# Substitutions in a minibinder against a transglycosylase SLT domain-containing protein

The target is a transglycosylase SLT domain-containing protein from Bacillales.

Target sequence: MGVPANWTAGLTELVGRESSWNPSAKNPNSTAHGYAQFLNATRSSYEKKTGLNYSNPVHQLVMMAQYVKDRYGTPEKALAFWDKNKWY

Starting binder sequence: SMEERMKIYRSAAKTLIRLTREAMKELGTDSPLLISLISKLEKFIKSEDSDEAEREYKSAVILIVIRIYFIRN

Predicted starting complex, target first:
């Protein structure tokens, strides 16, 4: 997780971009669903890594936070990637 | 619409309160921050529709998530 204050604002923004804050959001063109829009492979990997269950909305967000830390280090870097690529 | 979003958020807030309490029990924590955030969600459920209420809901949700992550790690 790292720095709490910047993480709160950044994750709030990323969830809005990915799912419009709808825990049931589904991308019609992929397996992406939920707050974090995890693909099935990503979901399976992070369920194993964290011991959490993606069907639980709290767990979705905790797993999203772990993914952001692992891949980008901070939400700011994840948002920068998203600005360029329109996905994370 | 805001009315539709707020209905979804209030329903989700009720579920989130229950799930957060369950997480606290499983983690063996009586975190004052988590207790305070649950209270904020309870107030949110009773609040009028507004952009500020929506922002406060989203902030409370993310802060709960971050605190749970920190306790786990």
């Amino acid at each position: 997780m790292g720095v709490p204050a910047n993480w709160t604002a950044g994750l709030t923004e990323l969830v809005g971009r990915e799912s419009s804050w709808n825990p049931s959001a589904k991308n019609p063109n992929s397996t992406a669903h939920g707050y974090a829009q995890f693909l099935n492979a990503t979901r399976s990997s992070y369920e194993k890594k964290t011991g959490l269950n993606y069907s639980n909305p709290v767990h979705q967000l905790v797993m999203m936070a772990q993914y952001v830390k692992d891949r980008y280090g901070t939400p700011e870097k994840a948002l920068a990637f998203w600005d360029k690529n329109k996905w994370y | 619409s805001m009315e539709e979003r707020m209905k979804i958020y209030r329903s989700a807030a009720k579920t989130l309160i229950r799930l957060t309490r369950e997480a606290m029990k499983e983690l063996g924590t009586d975190s004052p921050l988590l207790i305070s955030l649950i209270s904020k969600l309870e107030k949110f459920i009773k609040s009028e529709d507004s952009d500020e209420a929506e922002r406060e809901y989203k902030s409370a949700v993310i802060l709960i998530v971050i605190r749970i992550y920190f306790i786990r790690n």

Every structure and every effect on binding described here is computed rather than measured.

1. What happens when Y57I puts a branched aliphatic side chain in place of a ring on the binder's helix 3? The variant ranks lower than the starting design, which remains the parent, the best design so far. Y57 only grazes target W21 and Y35, and the variant cannot be placed reliably on the target. The tyrosine may matter more than its light contacts suggest.

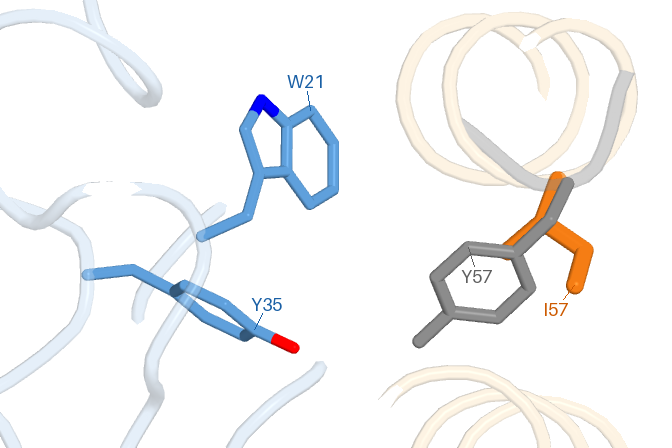
Y57I is laid onto the parent's pose near target W21 and Y35, with the old side chain gray, the new one orange and target residues blue. Dashes in these pictures mark polar contacts in a single prediction; the discussion ignores those that don't recur across predictions.

2. How does the binder respond to S31D/Y69F, which adds a charge to a loop and removes a hydroxyl from helix 3? It ranks about level with the parent, which stays. Neither serine nor aspartate at position 31 holds a contact with the target. F69 keeps the tyrosine's packing against target V62 and Q66 and adds A65 and K69. Elsewhere, binder R67 reaches target V3, while binder Y9 and I66 lose target W21 and T8, respectively, so gains and losses may cancel.

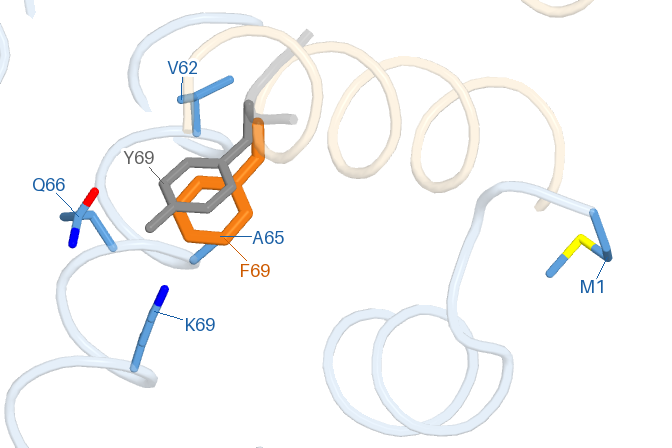
Y69F is shown with target M1, V62, A65, Q66 and K69.

3. What if two leucines turn polar, as in L19K/L63Q? The calculation strongly favors the pair, and this variant becomes the parent. On helix 1, K19 lies against target N56 and V58 as the leucine did, while on helix 3, Q63 only brushes target T8, where L63 was packed. Binder T15 and L16 gain target P57, and binder A12 gains target P23. Polar side chains may suit these sites and let helix 1 settle better, but this step cannot divide the credit between them.

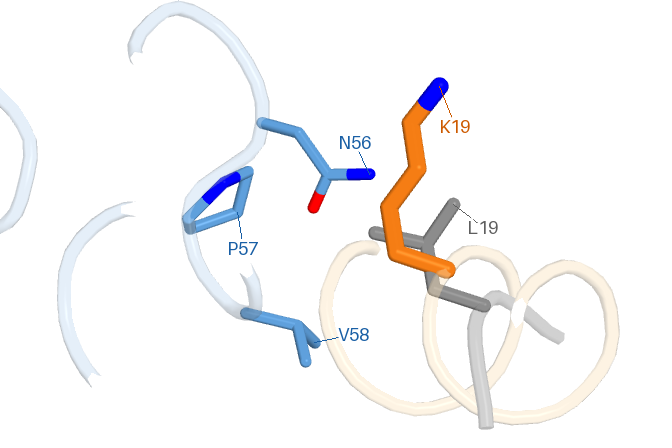
L19K is shown with target N56, P57 and V58.

4. Where does I8T/R72P, with one substitution on helix 1 and one on helix 3, leave the design? It ranks far lower and is dropped. In the parent, I8 rests on target N22, while R72 lies along target L52 and hydrogen-bonds to the backbone of T50. The variant has no dependable pose to compare. Threonine offers less nonpolar surface and proline tends to disrupt a helix, so either or both could be responsible.

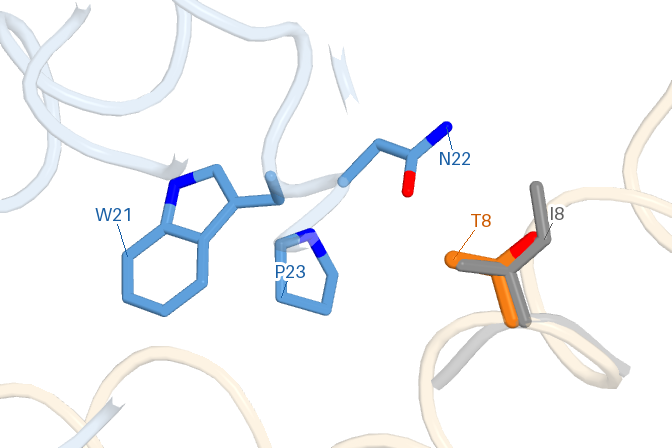
I8T is laid onto the parent's pose beside target W21, N22 and P23.

5. Does it matter where a side chain branches, as with L16I on helix 1? Here the modelled interaction gets stronger, and I16 is carried forward. Both isomers touch target P57 and V58, a nonpolar patch suited to an aliphatic partner. Isoleucine may fit its shape better, although the unchanged contacts do not explain the gain.

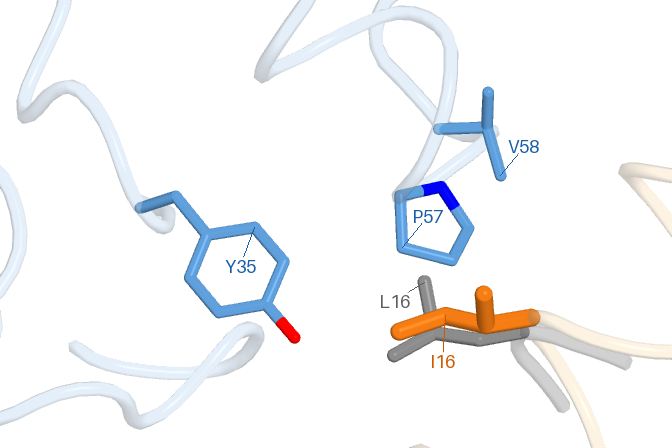
L16I is shown with target Y35, P57 and V58.

6. What does V65E do by placing a carboxylate on helix 3? It is predicted to destabilize the complex severely, so valine stays. V65 sits against L61 and V62 on a target helix, and the glutamate variant finds no well-defined binding position. The likely reason is the cost of stripping water from a charge between hydrocarbon side chains that cannot pair with it.

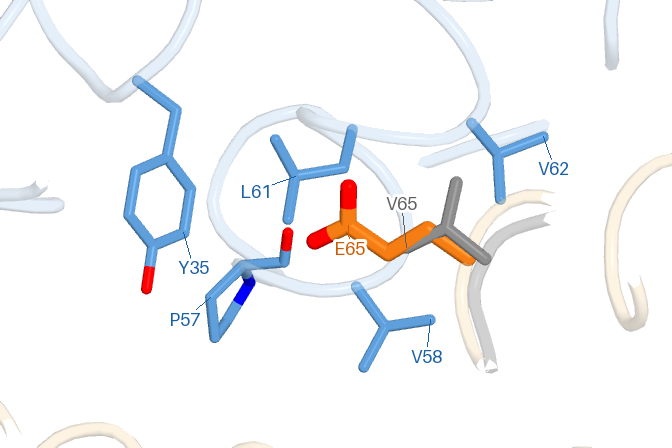
V65E is laid onto the parent's pose among target Y35, P57, V58, L61 and V62.

7. How does helix 1 take two hydrophobic exchanges, I8L/I16M? The calculation has no clear preference, and the parent is kept. L8 retains target N22 and adds P23, while M16 meets target P57 and V58 just as isoleucine does. Binder K19 gains target P57, but binder A12 loses target P23. Taken together, the substitutions seem to redistribute the packing without improving it.

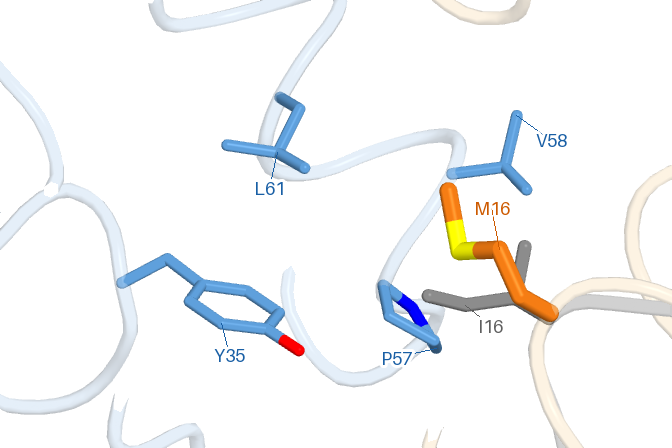
I16M is shown with target Y35, P57, V58 and L61.

8. What comes of I62M, which gives helix 3 a longer, unbranched side chain? The rank is essentially unchanged, so isoleucine remains. I62 nestles among target T8, L11, T12 and W21, and methionine keeps all of these but T12. A flexible nonpolar chain of similar volume apparently fills the site about as well.

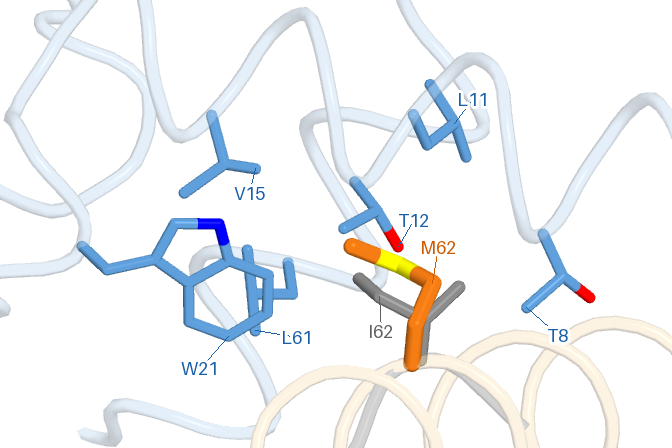
I62M is shown with target T8, L11, T12, V15, W21 and L61.

9. And what of a large aromatic ring at the same position, I62W? It is far inferior by the score and is set aside. Tryptophan still touches target T8, L11 and W21, reaches L61 and hydrogen-bonds to T12. However, binder Y57 loses target W21, binder I66 loses target W7, and binder I68 loses target V62. The ring probably wedges helix 3 away from the target, costing more than its own new contacts return.

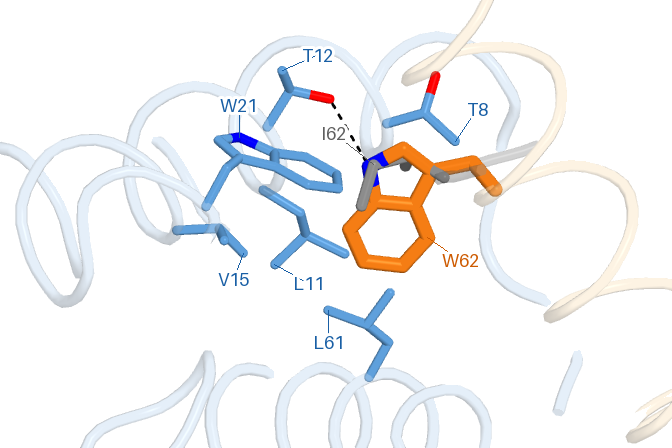
I62W is shown with target T8, L11, T12, V15, W21 and L61.

10. What follows when K19I makes this helix 1 position hydrophobic again? The modelled interaction gets much weaker, and lysine is retained. I19 keeps target N56 and V58 and adds P57, but binder I16 loses that same proline and binder A12 loses target P23. A branched nonpolar residue here may shift helix 1 at its neighbors' expense, a reading consistent with step 3, where those contacts appear as L19 is replaced.

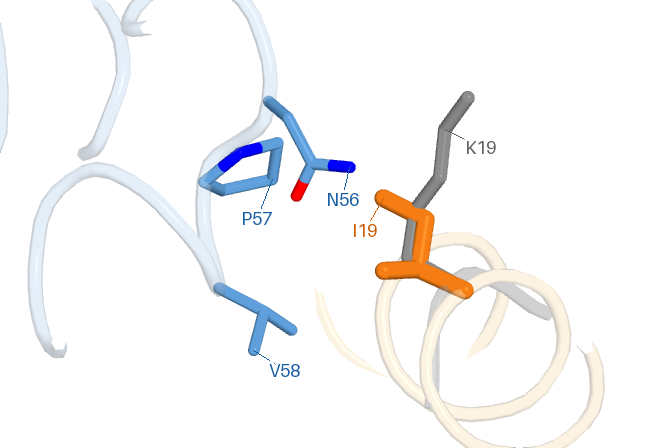
K19I is shown with target N56, P57 and V58.

11. How does I66R, a long cationic side chain on helix 3, fare? It is disfavored by the calculation, and the parent stands. I66 lies against W7, T8 and L11 on a target helix, whereas arginine turns toward target M1 and A5. Binder I68 also loses target V62. The charge presumably avoids the largely nonpolar patch and leaves it poorly covered.

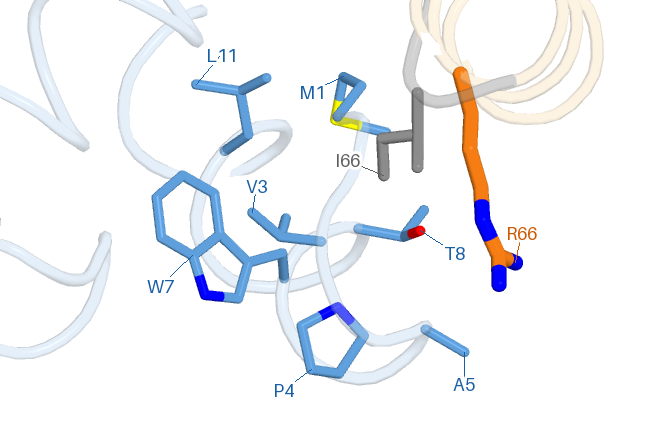
I66R is shown with target M1, V3, P4, A5, W7, T8 and L11.

12. What is the effect of F70N, which trades a ring for a small amide late in helix 3? It is predicted to stabilize the complex, giving a new parent. F70 has no lasting contact with the target, but N70 meets target G2 and V3 and hydrogen-bonds to the backbone of V3. Binder Y69 joins it on both residues. Pairing with this loop's backbone seems to outweigh losses on helix 1, where binder I8, A12 and I16 release target N22, P23 and V58, respectively.

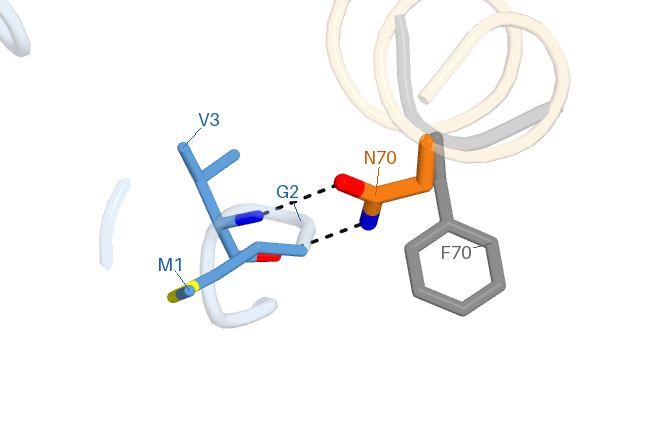
F70N is shown with target M1, G2 and V3.

13. Does a short polar side chain on helix 1, K19S, change the picture? The variant ranks about the same, and lysine stays. Serine keeps the contact with target V58 and gives up N56. Read beside step 10, this suggests that lysine's charge and length are dispensable, and that what counts is being polar or avoiding branched bulk.

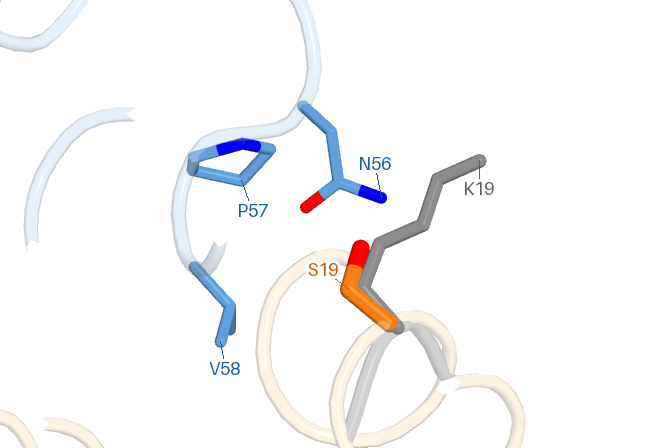
K19S is shown with target N56, P57 and V58.

14. What happens when R72G removes a side chain from the end of helix 3? The modelled interaction holds roughly steady, and the parent is unchanged. Glycine gives up both the hydrogen bond to the backbone of target T50 and the packing against target L52. Meanwhile, binder I8 regains target N22 and binder Y57 loses target W21. The arginine's contacts appear to be worth little, so their loss alone is unlikely to explain step 4.

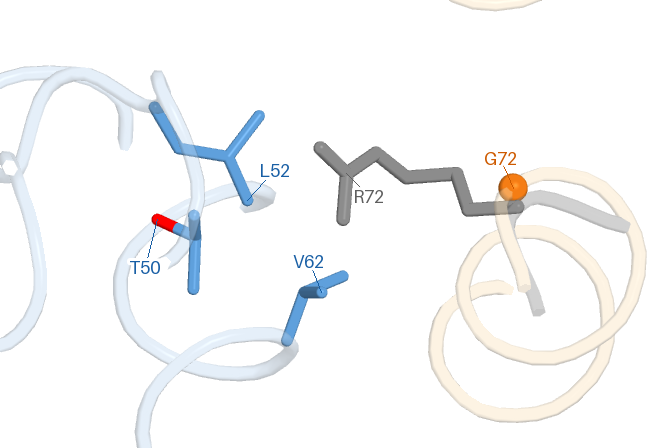
R72G is shown with target T50, L52 and V62.

15. How does V61Y/I68V work out, enlarging one helix 3 residue and trimming another? The calculation strongly disfavors it, and neither substitution is kept. V61 touches only target W21, whereas tyrosine also reaches Y35, P57 and L61 and hydrogen-bonds to the backbone of P57. V68 still meets target V62. Binder Y57 gains a hydrogen bond to target Y35, and binder K19 loses target V58. These mostly richer contacts do not explain the drop. Crowding by the ring is plausible, but the smaller residue at position 68 could contribute.

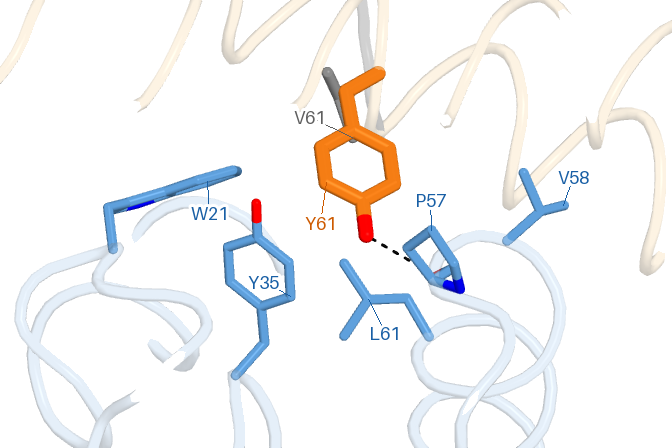
V61Y is shown with target W21, Y35, P57, V58 and L61.

16. Does I62M behave differently now that the parent carries N70? Once more it is neither superior nor inferior by the score, and isoleucine stays. Methionine again holds target T8, L11 and W21 without T12. Binder I8, A12 and I16 recover target N22, P23 and V58, respectively, while binder Y57 and I66 lose target W21 and W7. This looks like an even trade between the two helices.

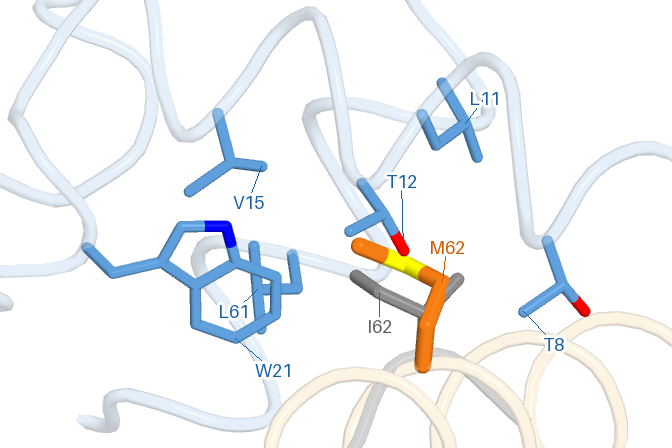
I62M is shown with target T8, L11, T12, V15, W21 and L61.

The best design overall is the one from step 12. It carries L16I/K19 on helix 1 and Q63 and N70 on helix 3, or L16I/L19K/L63Q/F70N in full. It ranks far higher than the start, and its interface is modelled with confidence.

Final binder sequence: SMEERMKIYRSAAKTIIRKTREAMKELGTDSPLLISLISKLEKFIKSEDSDEAEREYKSAVIQIVIRIYNIRN

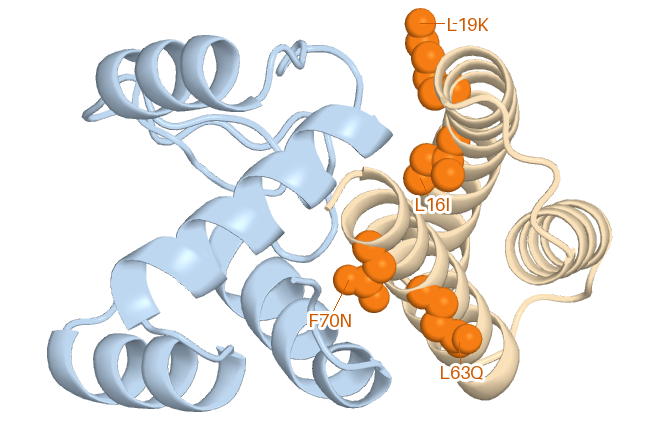
The whole final complex is shown with the target pale blue, the binder pale orange and the side chains that differ from the start as orange spheres.

Against this target, the predictions favor a binder whose helix 3 presents medium-sized nonpolar side chains: V61 against target W21, isoleucine or methionine at position 62 among target T8, L11 and W21, V65 against target L61 and V62, and I66 beside target W7 and T8. Flanking these, they prefer tyrosine to isoleucine at binder position 57, and an asparagine at position 70 that can hydrogen-bond to the backbone of target V3. Binder R72 appears dispensable.

On helix 1, they favor isoleucine at position 16 against target P57, and a polar residue, lysine or serine, at position 19 beside target V58. Glutamine at binder position 63 is supported only in combination with K19. The predictions argue against glutamate at binder position 65, arginine at 66, tryptophan at 62 and isoleucine at 19, and against the pairs I8T/R72P and V61Y/I68V. In general, they favor keeping charge and oversized rings out of the nonpolar center, even when a larger side chain makes extra contacts of its own.